# Nanobody substitutions against small ribosomal subunit protein uS15c

The target is small ribosomal subunit protein uS15c; the sequence used may be one domain of it.

Target sequence: MIKNLSVRPSLIPREQRGSVESQVCYLTGRIKRLTEHLDLHGRDYSSQRGLWKIVGKRKRLLIYLFKKDRLRYKSLIGQLDMRGPR

Starting nanobody, numbered sequentially along the chain shown: QVQLVETGGGLVQAGGSLRLSCAASGNIFSLGTMGWFRQAPGKQRELVAAIDLQGDTNYADSVKGRFTISRDNTKGSVYLQMNSLKPEDTAVYYCAAESPLSVSGEYAYWGRGTQVTVSS

Structure prediction before any mutation:
Amino acid sequence: MIKNLSVRPSLIPREQRGSVESQVCYLTGRIKRLTEHLDLHGRDYSSQRGLWKIVGKRKRLLIYLFKKDRLRYKSLIGQLDMRGPR
Amino acid sequence: QVQLVETGGGLVQAGGSLRLSCAASGNIFSLGTMGWFRQAPGKQRELVAAIDLQGDTNYADSVKGRFTISRDNTKGSVYLQMNSLKPEDTAVYYCAAESPLSVSGEYAYWGRGTQVTVSS
Repeated sequence: MIKNLSVRPSLIPREQRGSVESQVCYLTGRIKRLTEHLDLHGRDYSSQRGLWKIVGKRKRLLIYLFKKDRLRYKSLIGQLDMRGPR
Repeated sequence: QVQLVETGGGLVQAGGSLRLSCAASGNIFSLGTMGWFRQAPGKQRELVAAIDLQGDTNYADSVKGRFTISRDNTKGSVYLQMNSLKPEDTAVYYCAAESPLSVSGEYAYWGRGTQVTVSS
């Protein structure tokens, strides 16, 4: 399991921190927090709506990366351990 | 945590119909794409049908036109209407769901399965 959802690209100079990988890692952290929040507060519809929006944004970035650069996509997925059951 | 439980399986004659239901419990508001898989004896588990949050569906070629997947996002439920059943549809059917962290097409939550047996 990735203990820290931040990807090493966030340690790179500012001009690369807006990369698809950095955005996916940021959104992954937010998704995890919101999912844990909803586990405790299941009827918080504002947080539920926010979760759905963030998941959608992350999915679009992953689709873009898959089409643009399969090696970067595979590397990112491996770093985030996104294929494991949760 | 999410738990998935399938119901509606059973024995049916060829040409008949069954409706499978999958009830979700727990953090159901965090579920993504849901789907039905099946595994016949001696075969690998295969995707039968999937439905995303927008209601867009995907079906295995072997079931197109005969099976219909649907979902109720407010209950976290997913259903499979199976018509014109054939002996080849005999299998254990599993309900599955993506978590918010799932990669597209990968499922984190699985039910225990329900047996569907189609006799001649």

All structures here are models, and every effect on binding was computed from those modelled interfaces, not measured.

## 1. L31G

The first design changed L31, in CDR1 of the nanobody, to glycine. In the template, L31 sat at the edge of the interface, with only slight contact to the target's W52. Against that template, the substitution was predicted to be deleterious, and the starting nanobody was kept. The variant's placement on the target was too uncertain for its new contacts to be read. Glycine has no side chain to offer the tryptophan, so losing leucine's apolar bulk may be part of the reason.

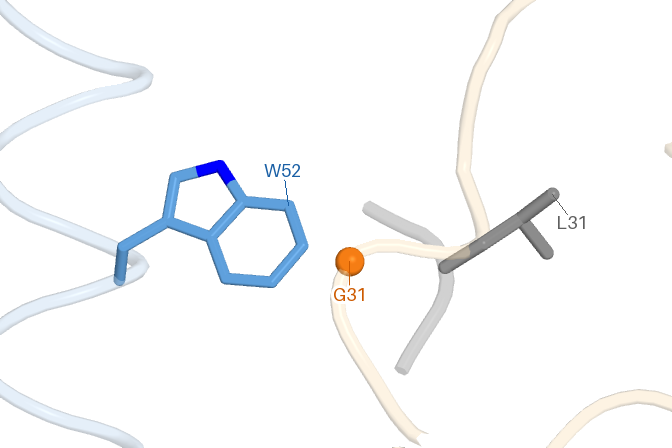
L31G laid onto the earlier design's pose, with the old side chain in gray, the new one in orange and the target's W52 in blue. Dashes in these pictures mark polar contacts in a single prediction; a bond that most other predictions lack is treated as absent in the text.

## 2. L101V

This design replaced L101, in CDR3, with valine. The leucine rested against the target's I31, one apolar side chain against another. The substitution was predicted to be roughly neutral, so the template did not change. In the model, V101 made a hydrogen bond to the target's R58 through its own backbone. Elsewhere, the binder's S30 gained a backbone hydrogen bond to the target's W52, E98 came to lie against that same W52, and L53 against the target's Q48. Valine is smaller than leucine but equally apolar, which may be why little was lost.

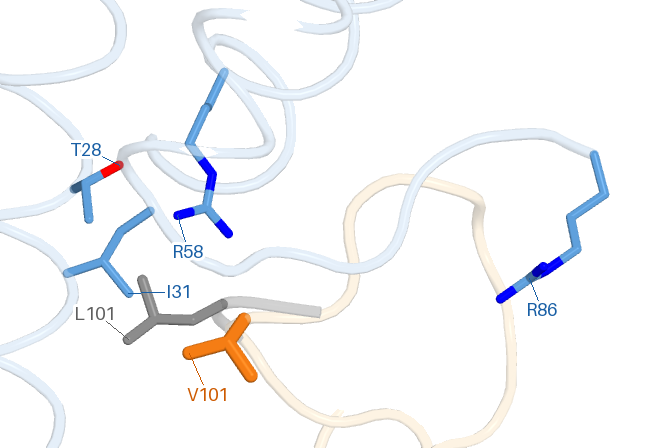
L101V, shown with target residues T28, I31, R58 and R86.

## 3. N27L/V103F

Two substitutions came together here: N27L in CDR1 and V103F in CDR3. The side chain of N27 hydrogen-bonded to the backbone of the target's T35 and lay against L38 and D39, while V103 contacted the target's I77. The modelled interface deteriorated with the pair in place, and the template stood. Neither new residue could be placed reliably, and the pair does not show which change was responsible. One plausible contributor is that leucine cannot replace the hydrogen bond made by the asparagine side chain.

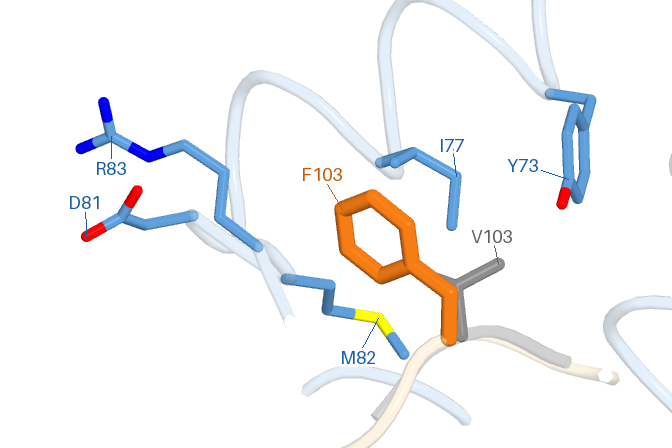
V103F, shown with target residues Y73, I77, D81, M82 and R83.

## 4. P100F

P100, in CDR3, became phenylalanine. The proline had packed against the target's L51 and made a backbone hydrogen bond to R58. Predicted affinity fell, and the design was not carried forward. No dependable set of contacts emerged for F100. Phenylalanine is much larger than proline, so the space facing the target's helices may be too tight for it.

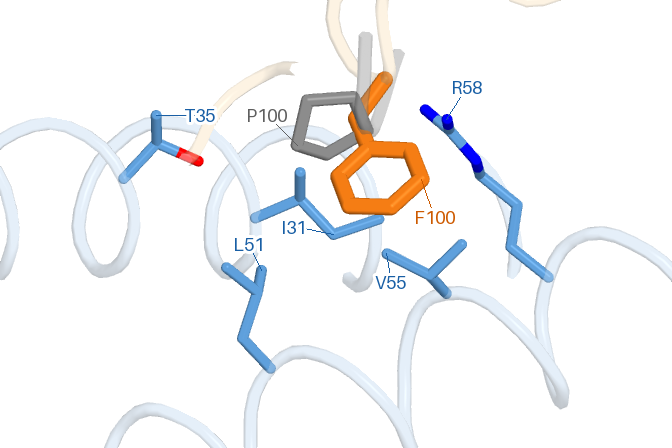
P100F, shown with target residues I31, T35, L51, V55 and R58.

## 5. L101K/Y109F

Two CDR3 positions changed in this design, L101 to lysine and Y109 to phenylalanine. L101 had its contact with the target's I31, and Y109 lay against the target's R86. The predicted effect was negative, leaving the starting nanobody as the template. Both new side chains were modelled without a trustworthy position, and the two effects cannot be separated. Exchanging an apolar leucine for a charged lysine beside an isoleucine is a likely contributor.

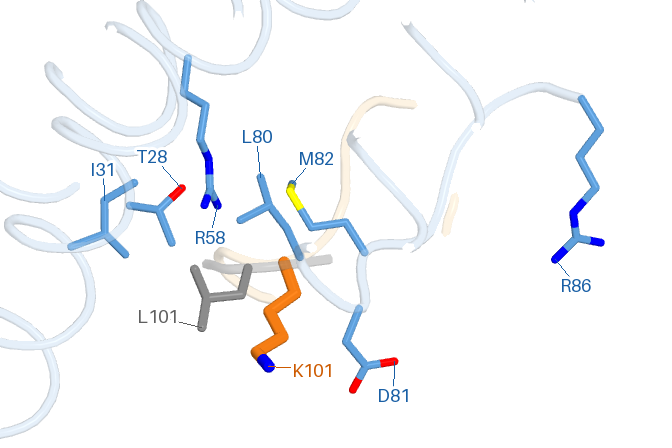
L101K, shown with target residues T28, I31, R58, L80, D81, M82 and R86.

## 6. S30T

S30, in CDR1, was changed to threonine. In the template, the serine came only marginally near the target's T35 and L51. The substitution was predicted to be beneficial, and S30T became part of the new template. T30 still had only light contact, now with the target's T35 and W52. The contacts alone do not account for the gain, although threonine's extra methyl group may have helped a little.

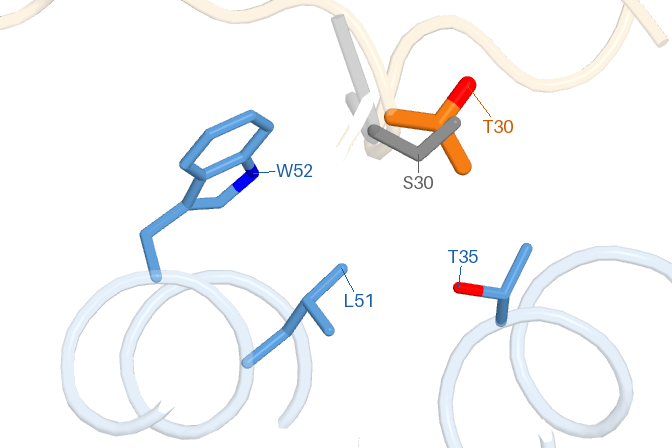
S30T, shown with target residues T35, L51 and W52.

## 7. F29H

With T30 in place, this design turned F29, in CDR1, into histidine. F29 was a broad contact: its ring lay against the target's L38, G42, R43, Y45 and Q48, and its backbone hydrogen-bonded to W52. The modelled interface deteriorated, and the template was retained. H29 kept packing only against G42, though its side chain hydrogen-bonded to that residue's backbone and its own backbone bonded to Q48. T30 gained contacts with the target's T35 and L38, and P100 a backbone hydrogen bond to R58, but N27 lost its contact with L38 and E98 its salt bridge with K59. Histidine is smaller and more polar, so its new hydrogen bonds probably did not make up for the lost apolar contact.

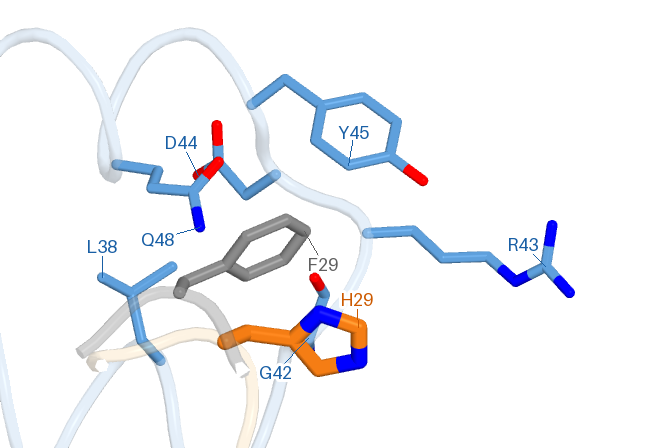
F29H, shown with target residues L38, G42, R43, D44, Y45 and Q48.

## 8. Y107F

Y107, in CDR3, became phenylalanine, which removes a hydroxyl group. The tyrosine had no lasting contact with the target. The substitution was predicted to be neutral, and the template was unchanged. F107 made no lasting contact either, which fits a position that takes little direct part in the interface.

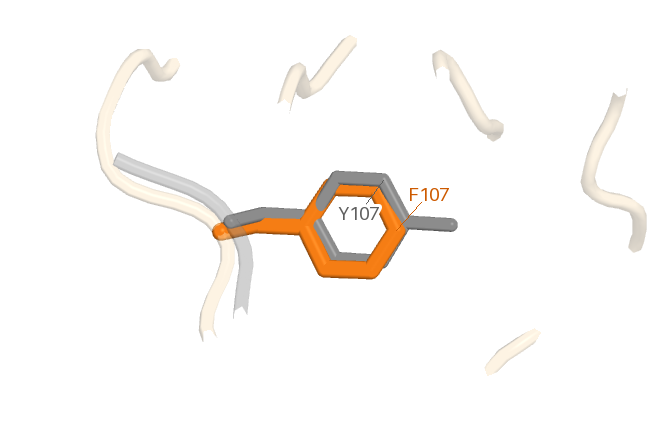
Y107F, with no target residue close enough to be drawn.

## 9. E98Y

This design replaced E98, at the start of CDR3, with tyrosine. The glutamate formed a salt bridge with the target's K59. Predicted affinity fell, so E98 stayed in the template. Y98 found no lasting partner on the target. Around it, F29 exchanged its backbone hydrogen bond to W52 for one to Q48, T30 gained contact with L38 and L51, and N27 lost contact with L38. Tyrosine carries no negative charge to pair with the lysine, which probably explains at least part of the loss.

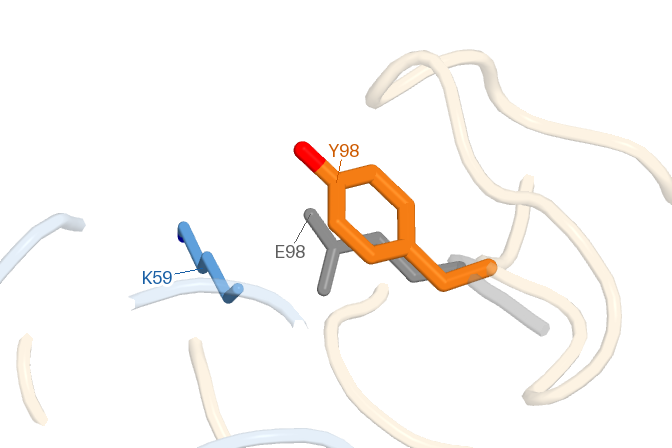
E98Y, shown with the target's K59.

## 10. L53Y

L53, in CDR2, was changed to tyrosine. The leucine lay against the target's W52. The substitution was computed to be unfavorable, and the template kept its leucine. Even so, Y53 still packed against W52 and added a side-chain hydrogen bond to that residue's backbone. T30 also gained contact with the target's T35, and P100 a backbone hydrogen bond to R58. These contacts do not explain the result; a cost of fitting the larger, more polar side chain is possible but not visible in them.

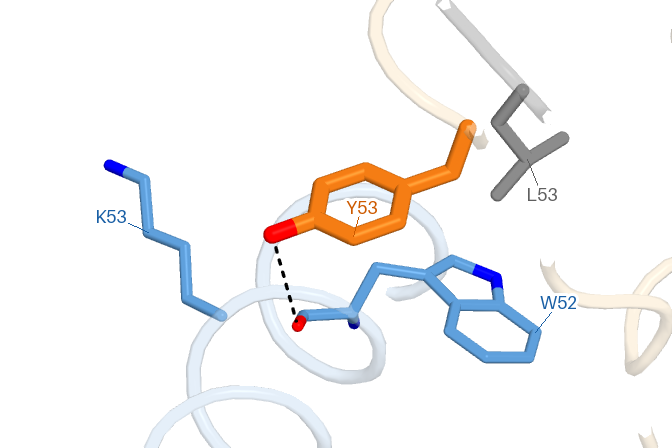
L53Y, shown with target residues W52 and K53.

## 11. N27L/T30M

Two CDR1 residues changed together, N27 to leucine and T30 to methionine. N27 packed against the target's L38 and D39 and hydrogen-bonded to D39, while T30 had only light contact with T35 and W52. The predicted effect of the pair was negative, and both template residues remained. L27 kept only its packing against D39, whereas M30 packed more firmly against T35. P100 gained a backbone hydrogen bond to the target's R58, but F29 lost contact with R43 and Y45, and E98 lost its salt bridge with K59. The pair cannot be split, though an apolar leucine beside a charged aspartate is a plausible weakness.

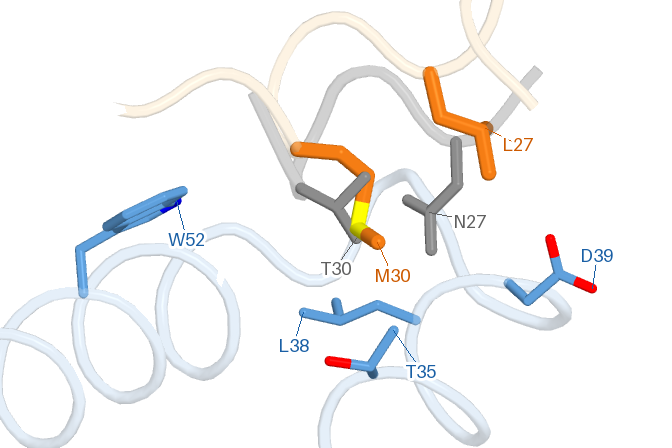
N27L and T30M, shown with target residues T35, L38, D39 and W52.

## 12. L101R

Here L101 alone was changed, to arginine. In the current template the leucine lay against the target's T28, I31 and K32. The modelled interface deteriorated, and L101 was kept. R101 came only fleetingly near T35. F29 moved its backbone hydrogen bond from W52 to Q48, N27 lost contact with L38, and P100 gained a backbone hydrogen bond to R58. A bulky charged side chain cannot replace leucine's apolar contact, which is the likeliest reason for the loss.

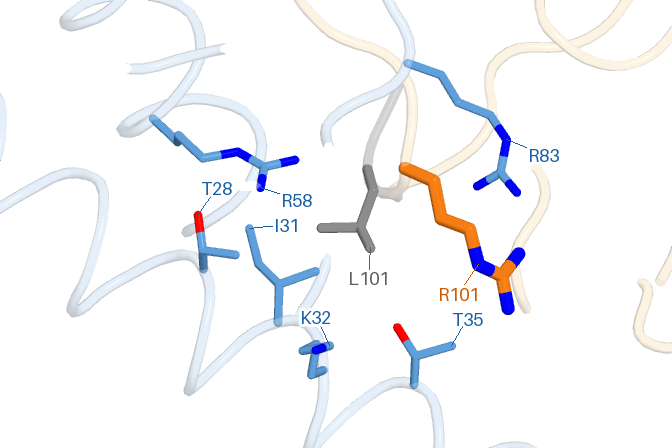
L101R, shown with target residues T28, I31, K32, T35, R58 and R83.

## 13. S99L

S99, in CDR3, became leucine. The serine made only slight contact with the target's W52. Predicted affinity fell sharply, and the template was kept. The model gave no reliable placement for the variant, so its contacts offer no explanation. Leucine is considerably bulkier than serine, and this part of the loop may have no room for it.

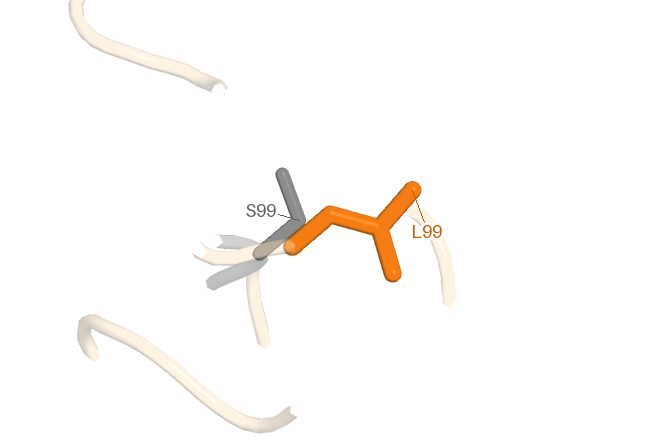
S99L, with no target residue close enough to be drawn.

## 14. L31E

This design returned to L31, now exchanged for glutamate. As before, the leucine made only slight contact with the target's W52. The substitution was predicted to be strongly deleterious, and L31 remained. The placement of E31 was again too uncertain to interpret. Glutamate brings a charge where leucine was apolar; since glycine was also unfavorable here, the position seems to need leucine's apolar bulk.

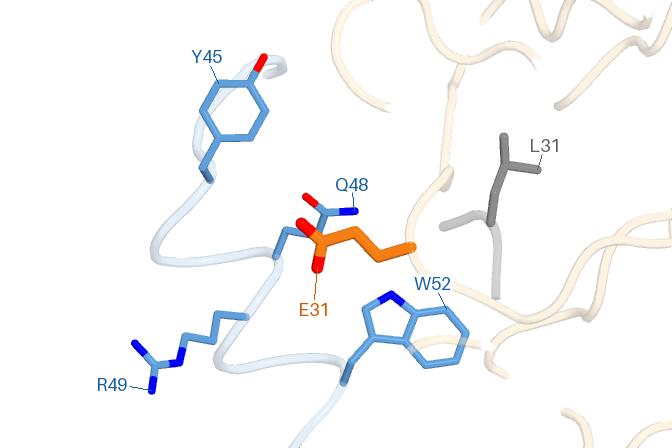
L31E laid onto the earlier design's pose, shown with target residues Y45, Q48, R49 and W52.

## 15. P100V/V103L

Two CDR3 substitutions were combined, P100V and V103L. P100 packed against the target's L51 and W52, while V103 had only light contact with L62 and I77. The modelled interface improved by a wide margin, and both substitutions entered the template. The whole binder shifted on the target. V100 now packed against I31 and V55 with a backbone hydrogen bond to R58, and L103 lay against R58, L62 and M82. T30 gained contact with T35, L53 with V55, and the side chain of Q54 hydrogen-bonded to the backbone of W52. N27 lost its contact with L38 and its hydrogen bond to D39, and F29 its contact with R43. Better apolar filling by valine and leucine is a reasonable inference, but the gain belongs to the pair.

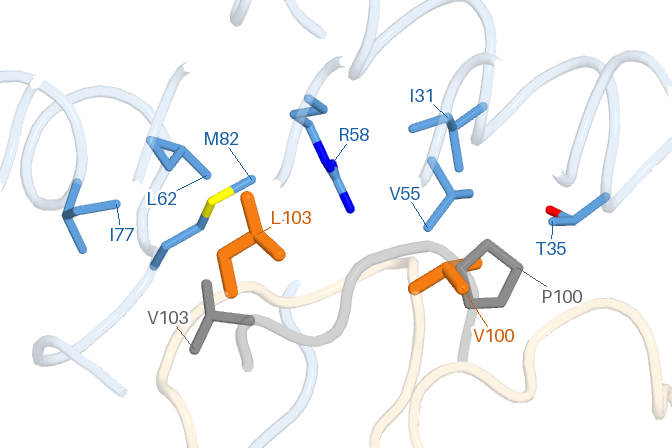
P100V and V103L, shown with target residues I31, T35, V55, R58, L62, I77 and M82.

## 16. L103F/G105N

L103 was changed to phenylalanine and G105, also in CDR3, to asparagine. L103 packed against the target's R58, L62 and M82, while G105 had no lasting contact. Together they were predicted to be about neutral, and the template stayed as it was. F103 touched T28, R58, L62, I77 and L80, N105 touched nothing lasting, and the binder's T74 gained a hydrogen bond with Q48. Both leucine and phenylalanine are apolar, which may be why the exchange was tolerated.

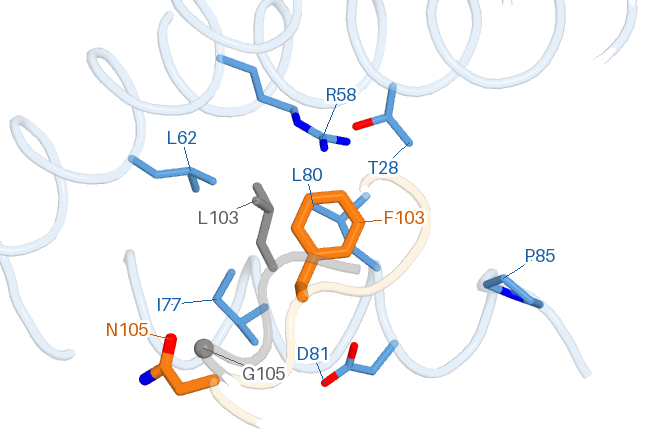
L103F and G105N, shown with target residues T28, R58, L62, I77, L80, D81 and P85.

## 17. F29W

F29 was changed again, this time to tryptophan. In the template its ring packed against the target's L38, G42 and Q48. The predicted effect was positive, and W29 was carried forward. The new side chain kept those three contacts, added T35, and hydrogen-bonded to the backbone of L38. The binder's T74 also came to rest against W52. A larger aromatic surface that can also hydrogen-bond is the probable reason.

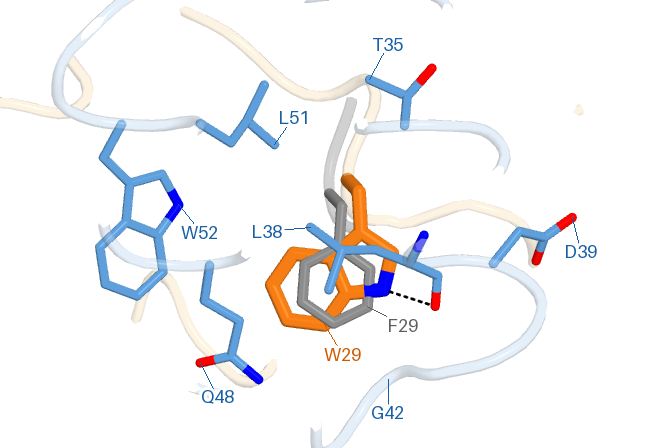
F29W, shown with target residues T35, L38, D39, G42, Q48, L51 and W52.

## 18. L101R

The arginine substitution at L101 appeared again, now on the improved template. There, the leucine packed against the target's K32. Predicted affinity fell, and L101 was retained. This time R101 formed a salt bridge with the target's D39. That new ionic contact evidently did not compensate in the prediction, perhaps because the leucine's apolar contact was lost.

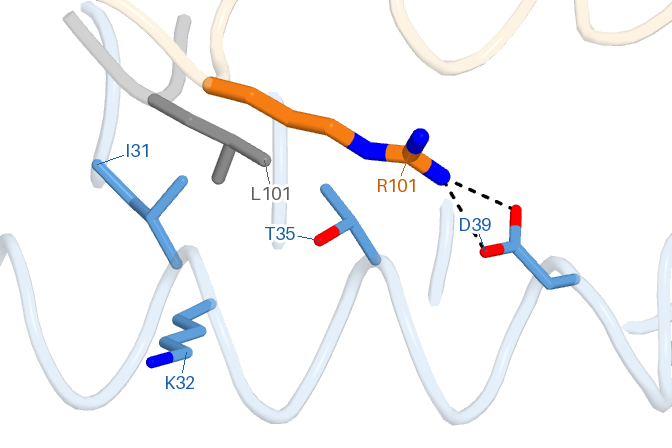
L101R on the later template, shown with target residues I31, K32, T35 and D39.

## 19. L103K

L103 became lysine. The leucine was well surrounded, packing against the target's R58, L62, I77 and L80. The substitution was computed to be strongly unfavorable, and L103 stayed. K103 kept no lasting contact with the target. W29 gained contact with L51 but lost its hydrogen bond to the backbone of L38, and N27 lost its hydrogen bond to the backbone of T35 and its contact with D39. A positive charge suits neither the apolar residues here nor the neighboring R58.

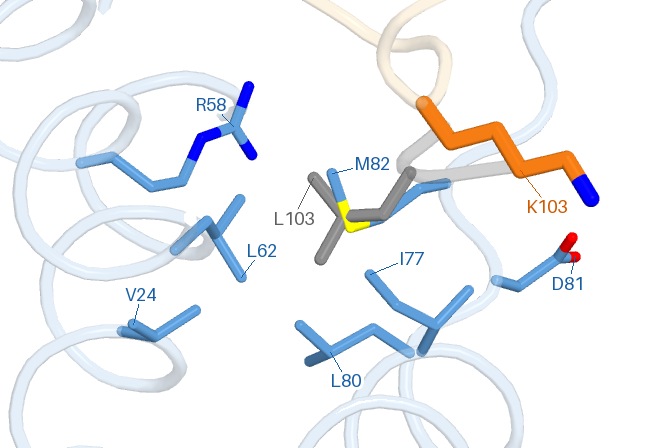
L103K, shown with target residues V24, R58, L62, I77, L80, D81 and M82.

## The resulting design

The best design overall was the one reached with F29W. It differs from the starting nanobody by F29W, S30T, P100V and V103L, and its predicted affinity is far higher.

Final nanobody: QVQLVETGGGLVQAGGSLRLSCAASGNIWTLGTMGWFRQAPGKQRELVAAIDLQGDTNYADSVKGRFTISRDNTKGSVYLQMNSLKPEDTAVYYCAAESVLSLSGEYAYWGRGTQVTVSS

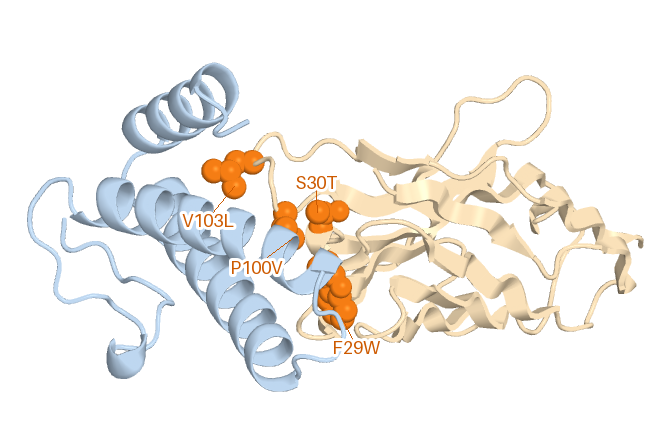
The whole final complex, with the target in pale blue, the binder in pale orange and the side chains that differ from the start as orange spheres.

## What this target wants from a binder

The predictions favor an apolar CDR3 against the target's helices. At position 103, leucine beside L62, I77 and L80 is favored, phenylalanine appears tolerable, and lysine is strongly disfavored. Position 101 accepts leucine or valine, but arginine was unfavorable on two templates, even when it reached D39. Position 100 seems to suit valine and not phenylalanine, although valine was only tested together with V103L.

In CDR1, position 29 favors a large aromatic residue near L38, G42 and Q48: tryptophan over phenylalanine, and phenylalanine over histidine. Position 31 favors leucine over glycine or glutamate, despite its slight contact. Threonine is preferred to serine at position 30. Asparagine at position 27 makes polar contacts near T35 and D39, and leucine there appeared only in unfavorable pairs, so its own effect remains open.

Leucine is preferred to tyrosine at position 53, beside the target's W52. Negative charge near K59 also looks useful: E98 was better than tyrosine in an earlier template, and in the final model D52 makes that salt bridge, though D52 was never varied. The predictions advise against bulk at position 99 and against placing charge where leucine packs at 31, 101 or 103. Position 107, away from the target, matters little in the one change tried.